# Interface changes in a nanobody designed against an Hsp90 ATPase activator-like protein

The target is an Activator of Hsp90 ATPase homolog 1-like family protein from Bacilli.

Target sequence: MKHIKKEFLLNCKPEEAWQLVVDRNKYEKWAFAFQEGSTYTGDMGLNETISFADGSGDGLVSKVVVFDPEKEIKFSFLGEVTSGKYVEVPAFADMLEHYIFEPVGNQTKMFVDVAMDDEYYDMMNEMWDQAGIELIKLSN

Starting nanobody, numbered sequentially along the chain: EVQLVESGGGLVQPGRSLTLSCAASGFPVSTRVVGWYRQAPGKQRELVAAIRRDIIVYADSVKGRFTISRDNAKNSIYLQMNSLRPEDTALYYCAARKVAIFRLYWGQGTQVTVSS

Here is the predicted structure of the unmutated complex.
């Protein structure tokens, strides 16, 4: 298990930076860096279930385990959808996705920490760099 | 059903070139992260190259020598391997990202052996 750790300096205040994650329409504008059609269902809130998908019939189901508006959100993963069928995967609970937002003057530093299997690290690390480019663009 | 079929491996002398091919079915190669991994005997599988849209990633050990490319019309990806070295000896796998759970679909692999 490796950790992808990134910092992005966003040209907006934490209120707007937060919305890049918790507003589905804004999320979609940068999440395509991982795959075209990337979106989620569910409303962001503590203990809420969030389903990440791209229209292929495959997806990833998570639970929000930390939710501090404009400051911090953390997802723990519950299982997967394959060809429309949900399968619980208890081992995914260790696969966390964690965002922290810190004000820096009129800007926001967004920290990302994503735990994943070693085989995925290099591909996903590059995709997170691309997502960061899109996040910075959207913050202007 | 996703399938990835590699071809083009073989035995070559150091300094020579090979081209690997991967025919994909069950998804358009244009819609996913696709790439090549390799596993040498006794080592962990490692990324060689990956492509998505206009973004290409190479392992440091192959930069300048290997080139990944994609042909959307043939639904295939390729790995051009130039200036081959004995340490490039490995089983080479074609791979595609599975959206669910940071997983990859894998091909069966094609063996590349570089020796005198």
């Amino acid at each position: 298990m490796k950790h992808i750790k990134k910092e992005f300096l966003l040209n907006c205040k934490p209120e707007e930076a937060w919305q890049l994650v918790v507003d589905r329409n804004k999320y979609e504008k940068w999440a395509f860096a991982f795959q075209e059609g990337s979106t989620y269902t569910g409303d962001m809130g503590l203990n809420e279930t969030i389903s990440f998908a791209d229209g292929s019939g495959d997806g990833l189901v998570s639970k929000v385990v930390v939710f501090d508006p404009e400051k911090e959100i953390k997802f723990s993963f519950l299982g997967e959808v394959t060809s429309g069928k949900y399968v619980e995967v208890p081992a995914f609970a260790d696969m966390l996705e964690h965002y922290i937002f810190e004000p820096v003057g009129n800007q926001t530093k967004m920290f990302v920490d994503v735990a994943m299997d070693d085989e995925y690290y290099d591909m996903m690390n590059e995709m997170w760099d691309q997502a960061g480019i899109e996040l910075i663009k959207l913050s202007n | 059903e996703v399938q990835l079929v590699e071809s083009g491996g073989g035995l070559v002398q150091p300094g020579r070139s090979l081209t690997l091919s991967c025919a994909a079915s069950g998804f358009p190669v244009s819609t996913r992260v696709v790439g090549w991994y390799r596993q040498a005997p006794g080592k962990q599988r490692e990324l060689v190259a990956a492509i998505r849209r206009d973004i290409i990633v190479y392992a440091d050990s192959v930069k300048g020598r290997f080139t990944i490319s994609r042909d959307n019309a043939k639904n295939s990806i390729y790995l051009q391997m130039n200036s081959l070295r004995p340490e490039d000896t490995a089983l080479y796998y074609c791979a595609a990202r599975k959206v669910a759970i940071f997983r990859l679909y894998w091909g069966q692999g094609t063996q590349v052996t570089v020796s005198s």

All structures and binding outcomes described here are computed predictions, not experimental measurements.

## The CDR2 and CDR3 loops

Design 1 carries R53L and Y105V. In the starting nanobody, R53 in CDR2 forms a salt bridge with target E36, and Y105 in CDR3 hydrogen-bonds to target D58. Predicted binding resembles that of the starting nanobody, which remains the parent sequence. Neither new residue keeps a steady contact, and binder R52 also loses its salt bridge to target E36, suggesting that these polar contacts add little net benefit.

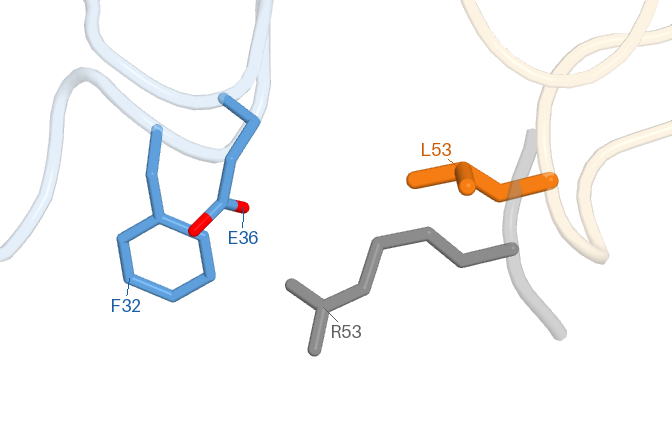
R53L near target F32 and E36, with the old side chain in gray, the new one in orange and target residues in blue. These views use one predicted model apiece and draw its polar contacts as dashes; the text goes by what most predictions agree on, which may be fewer bonds.

Design 2 combines R52E, F102L and L104V. Binder R52 bonds to target E36 and the F32 backbone. Binder F102 lies among target L60, F77, M95, M116 and Y120, and L104 rests on target Y120 and M123. The interaction is expected to be essentially unaffected, and the changes are not kept. In a shifted pose, E52 meets target M123 and M127, L102 meets target F92, M95 and the E80 backbone, and V104 has no stable partner. The new contacts may offset those lost.

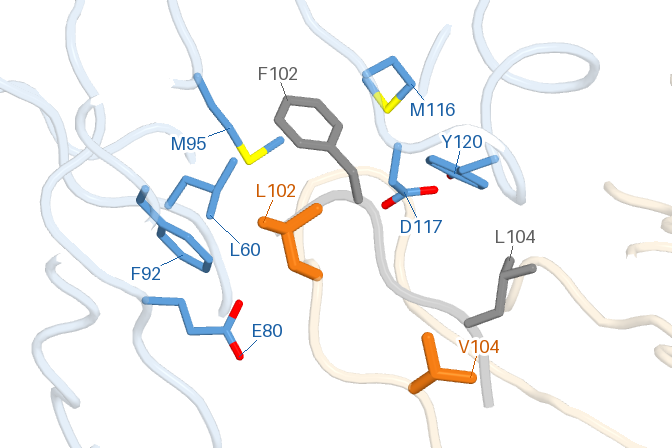
F102L and L104V, with target residues including L60, E80, F92, M95 and Y120.

Design 3 introduces R53N, R97W and I101T. Binder R53 pairs with target E36, while in CDR3, R97 touches target M124 and I101 touches target L60 and E80. Predicted binding is greatly enhanced, and this becomes the parent sequence. The pose shifts: W97 lies against target Y120, M123 and M124, T101 meets target D58 and G59, and N53 makes no lasting contact. An indole plausibly suits this aromatic, methionine-rich helical surface better than a charged arginine, although the three changes are not separated.

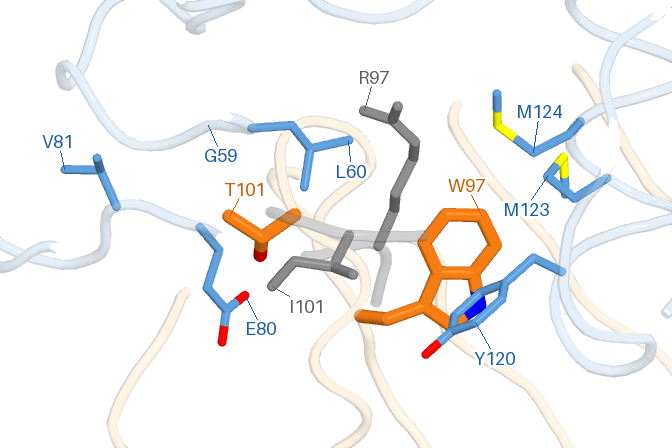
I101T and R97W, with target residues including G59, L60, Y120, M123 and M124.

Design 4 makes R52H and F102L. Binder R52 now hydrogen-bonds to target Q35 and the F34 backbone and leans on target M123 and M127. Binder F102 contacts target L60, M95, Y120 and M124. The variant is predicted to bind more strongly, and both changes are carried forward. H52 keeps the backbone bond and both methionine contacts, L102 exchanges target M124 for M116, and binder A100 gains a main-chain hydrogen bond with target L60. The smaller side chains may let CDR3 settle against that target strand.

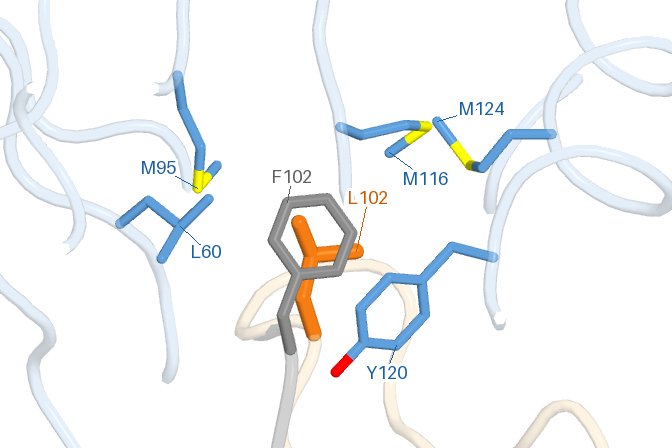
F102L among target L60, M95, M116, Y120 and M124.

## CDR3 and the target strands

Design 5 carries N53W, K98H and L104E. Binder N53 only grazes target A33 and F34, K98 forms salt bridges with target D54 and D58 and a hydrogen bond with S56, and L104 rests on target E119 and Y120. With these changes, the binder is expected to attach less firmly, so they are dropped. W53 reaches target Q35, H98 hydrogen-bonds to target D54, and E104 to target Y120. These contacts probably cannot make up for removing a positive charge from an acidic patch and placing a negative one near target E119.

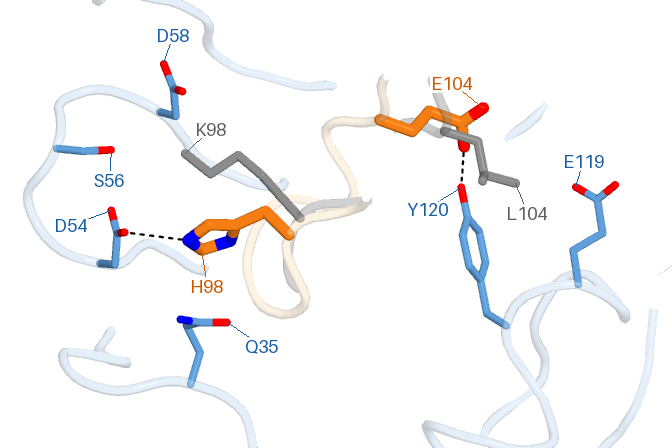
K98H and L104E beside target Q35, D54, S56, D58, E119 and Y120.

Design 6 combines H52L, V99F and A100P. Binder H52 bonds to the target F34 backbone, V99 touches target F34 and M127, and A100 touches target D54 while bonding to the L60 backbone. Modelled binding falls far behind that of the parent sequence. L52 contacts target M123 and E126, F99 meets target F34, Q35 and M124, and P100 sits against target F52, A53, D54 and G59. Leucine has no polar side chain and proline no backbone NH, so lost hydrogen bonds are a likely cause.

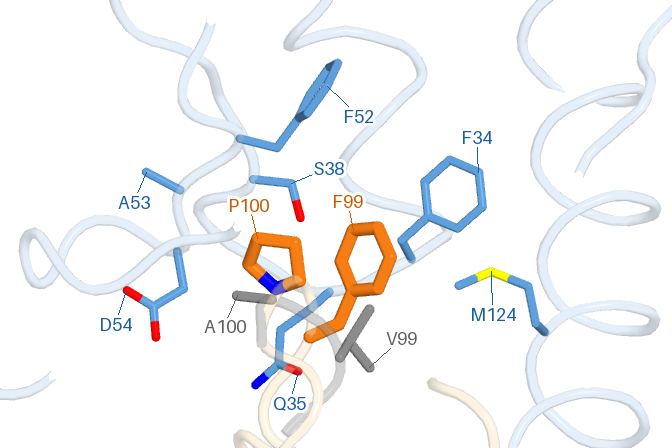
A100P and V99F, with target residues including F34, Q35, F52, D54 and M124.

Design 7 makes W97L and T101S. Binder W97 covers target Y120, M123 and M124, and T101 touches target D58 and G59. The interaction is predicted to be strongly disfavored, and the parent sequence stands. L97 keeps the methionines but loses target Y120, while S101 retains only target D58. Both smaller residues presumably fill the interface less completely.

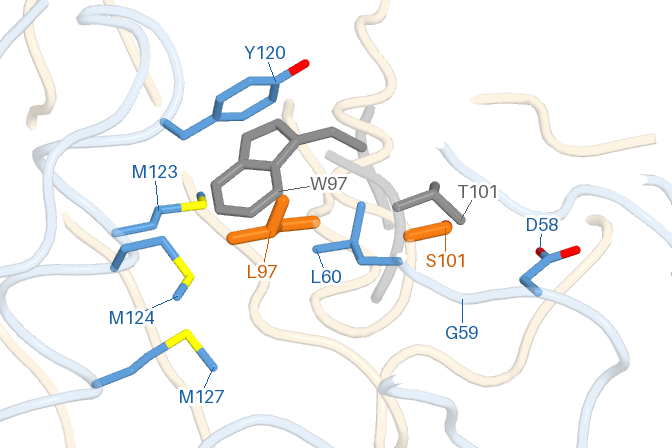
W97L and T101S, with target residues including D58, G59, Y120, M123 and M124.

## The helical face and its neighboring pocket

Design 8 introduces V57Y and L104K. In CDR2, V57 sits against target D122, M123 and E126, while binder L104 contacts target E119 and Y120. Predicted binding is diminished, and neither change is kept. Y57 hydrogen-bonds to target D122 but gives up the other helix contacts, and K104 forms a salt bridge with target E119. Framework residues Y37 and L47 also lose packing, so the new polar bonds may come at the cost of a close fit.

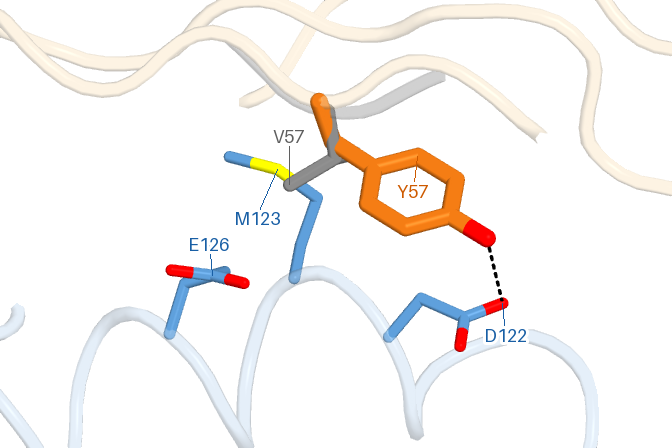
V57Y beside target D122, M123 and E126.

Design 9 carries D54S, A100S and L102F. The binder's own D54, in CDR2, has no steady partner. Binder A100 lies on target D54, and L102 occupies the pocket of target L60, M95, M116 and Y120. The variant is predicted to bind about as strongly as the parent sequence, which is retained. S54 remains unengaged, S100 keeps the main-chain bond and adds a hydrogen bond to target D54, and F102 trades target M116 for M124. The pocket appears to accept either hydrophobic residue.

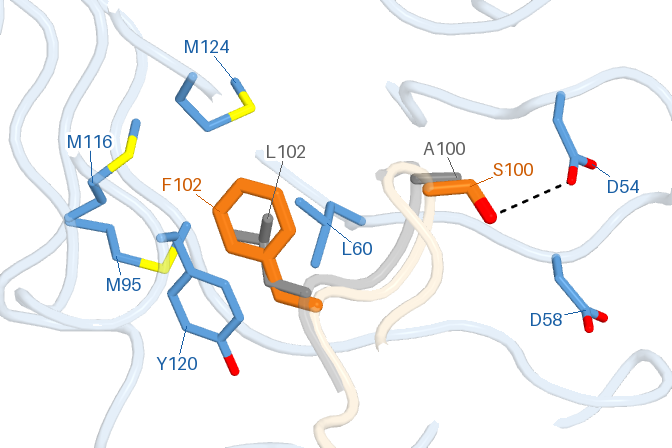
L102F and A100S, with target residues including D54, L60, M95, M116 and Y120.

Design 10 combines A50E, H52K and W97L. In CDR2, A50 brushes target M123, and H52 engages target F34, M123 and M127. Binder W97 spans target Y120, M123 and M124. This binder is expected to attach far less firmly and is set aside. E50 still makes little contact, K52 keeps only target M127, L97 scarcely reaches target Y120, and framework contacts with target E119 and D122 disappear. The result shares W97L with design 7, pointing to the tryptophan without isolating it.

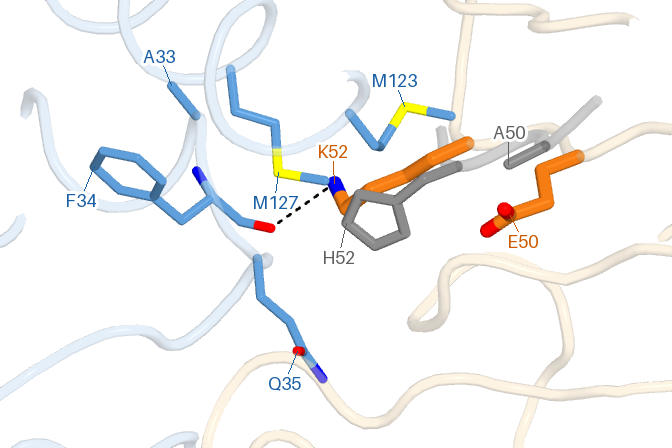
H52K and A50E near target A33, F34, Q35, M123 and M127.

## CDR2 and the adjoining CDR3 contacts

Design 11 makes H52Y and V99F, at binder positions that both contact target F34 and M127. Computed binding trails that of the parent sequence, which stays in place. Y52 hydrogen-bonds to the backbone of target E36 instead of F34, and F99 moves onto the target strands around F52, D54 and L60. The larger rings may drive the accompanying shift in pose, in which binder K98 loses its salt bridge to target D54 and gains one to E80.

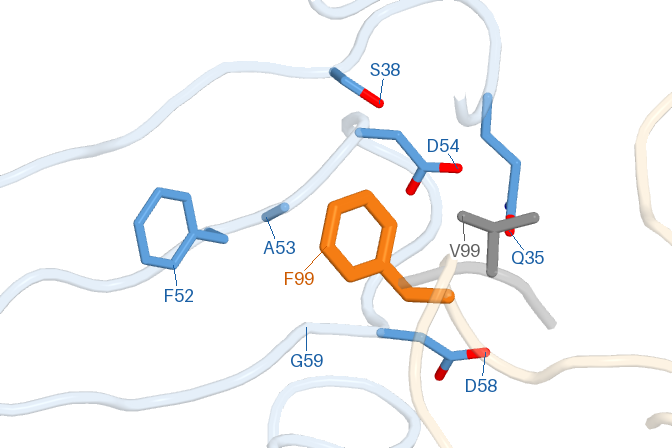
V99F, with target residues including F52, A53, D54, D58 and G59.

Design 12 introduces H52L, V57E and T101I. Binder H52 bonds to the target F34 backbone, V57 touches target D122, M123 and E126, and T101 touches target D58 and G59. The modelled interaction is heavily disfavored, and the changes are discarded. L52 lacks the backbone bond, E57 lies close to the like charge of target E126, and I101 keeps the same partners as threonine. Charge repulsion and the missing bond probably contribute, along with lost framework contacts.

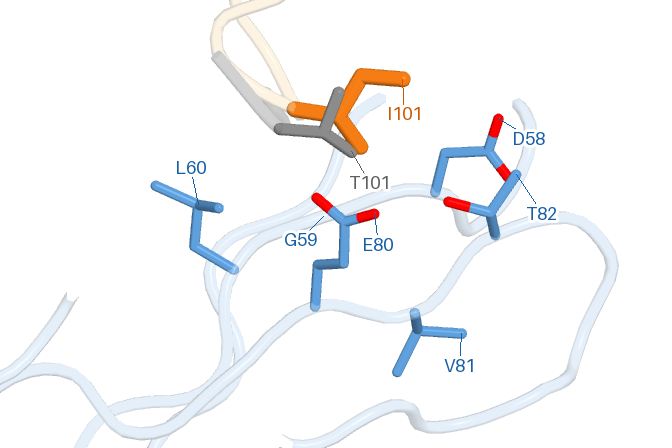
T101I beside target D58, G59, L60, E80, V81 and T82.

Design 13 carries I55W, K98S and L102F. In CDR2, I55 lies along target M123, E126 and M127. Binder K98 pairs with target D54 and D58, and L102 sits in its pocket, bonded through its backbone to target Y120. Predicted binding is sharply diminished, leaving the parent sequence unchanged. In an altered pose, W55 contacts target E126 and Q130 rather than the methionines, S98 forms no salt bridges, and F102 lacks the backbone bond. Because design 9 tolerates L102F, the other two changes are the likelier causes.

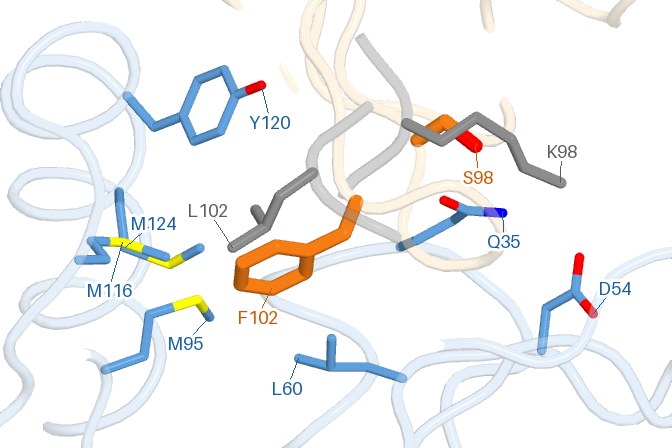
L102F and K98S, with target residues including Q35, D54, L60, M95 and M116.

## The flanks of CDR3

Design 14 combines V29I, K98R and L104F. In CDR1, V29 has no stable target contact. Binder K98 engages target D54, S56 and D58, and L104 rests on target E119 and Y120. The variant is predicted to bind more strongly and becomes the parent sequence. I29 stays unengaged, R98 keeps the polar contacts and adds packing against target D58, and F104 keeps leucine's partners. Framework R45 also regains a starting salt bridge to target E119. The broader guanidinium and phenyl groups may cover these sites better, though the contribution of each change is unresolved.

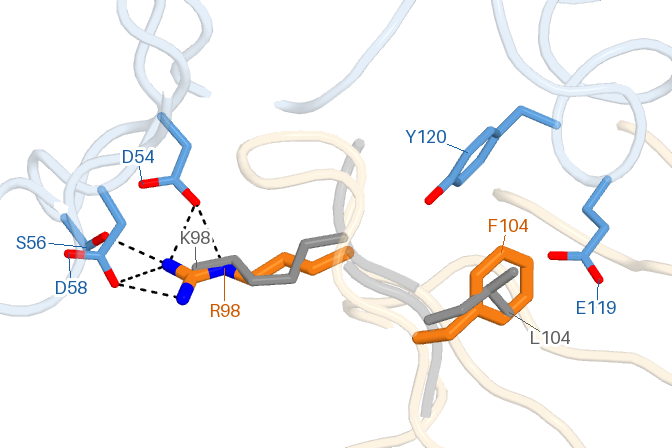
K98R and L104F beside target D54, S56, D58, E119 and Y120.

Design 15 makes W97E and F104L. Binder W97 covers target Y120, M123 and M124, and F104 touches target E119 and Y120. With these changes, the binder is expected to attach much less firmly, and neither is kept. E97 retains only target Y120, L104 keeps the same neighbors, and binder R45 loses its salt bridge. Since an earlier parent sequence accommodates L104, the main cost is probably replacing the indole with a carboxylate beside the methionines.

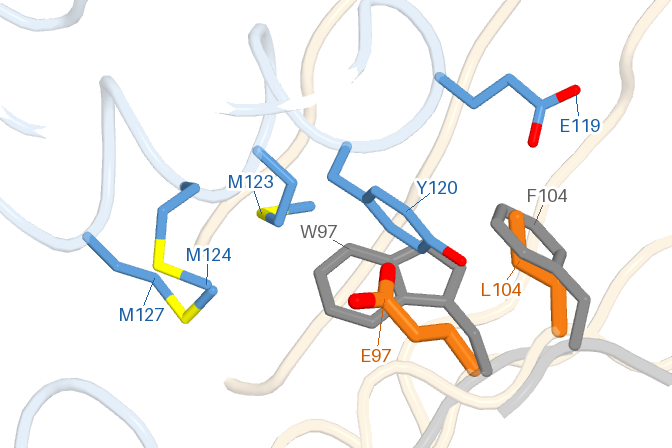
W97E and F104L near target E119, Y120, M123, M124 and M127.

## The whole interface

Design 14 is the best overall, with predicted binding far stronger than that of the starting nanobody. It carries V29I, R52H, R53N, R97W, K98R, I101T, F102L and L104F, and its interface is modelled with confidence.

Final sequence: EVQLVESGGGLVQPGRSLTLSCAASGFPISTRVVGWYRQAPGKQRELVAAIHNDIIVYADSVKGRFTISRDNAKNSIYLQMNSLRPEDTALYYCAAWRVATLRFYWGQGTQVTVSS

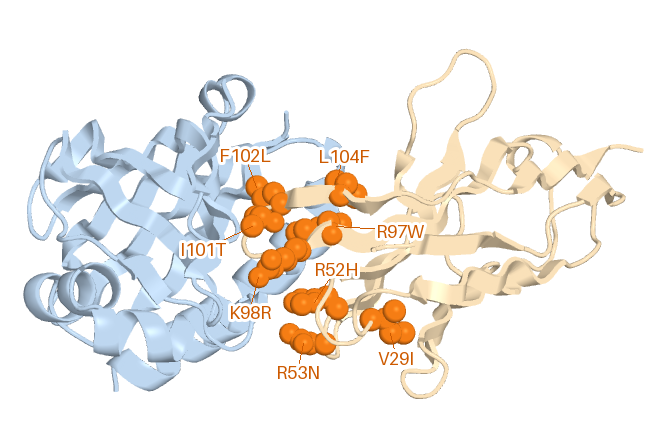
The final complex, with the target in pale blue, the binder in pale orange and side chains that differ from the start as orange spheres.

The predictions favor a binder that covers the target's helical surface at Y120, M123, M124 and M127 with nonpolar side chains. Tryptophan at binder position 97 has the strongest support, as every design that removes it fares far worse. I55 and V57 extend this coverage, H52 combines methionine packing with a bond to the target F34 backbone, and framework Y37, R45 and L47 hold target E119 and D122.

Elsewhere in CDR3, the predictions favor arginine or lysine at 98, facing target D54 and D58, and compact residues at 99 to 101, with alanine or serine at 100 preserving the main-chain bond to target L60. Leucine or phenylalanine suits both the pocket position 102 and position 104.

Designs tend to fare worse with large aromatics at binder positions 55, 57 or 99, proline at 100, an acid at 57 or 97, either charge at 104, no positive charge at 98, or leucine, lysine or tyrosine in place of H52. Extra polar contacts do not reliably compensate for disturbed packing. Because every design combines changes, each of these positional preferences remains an inference.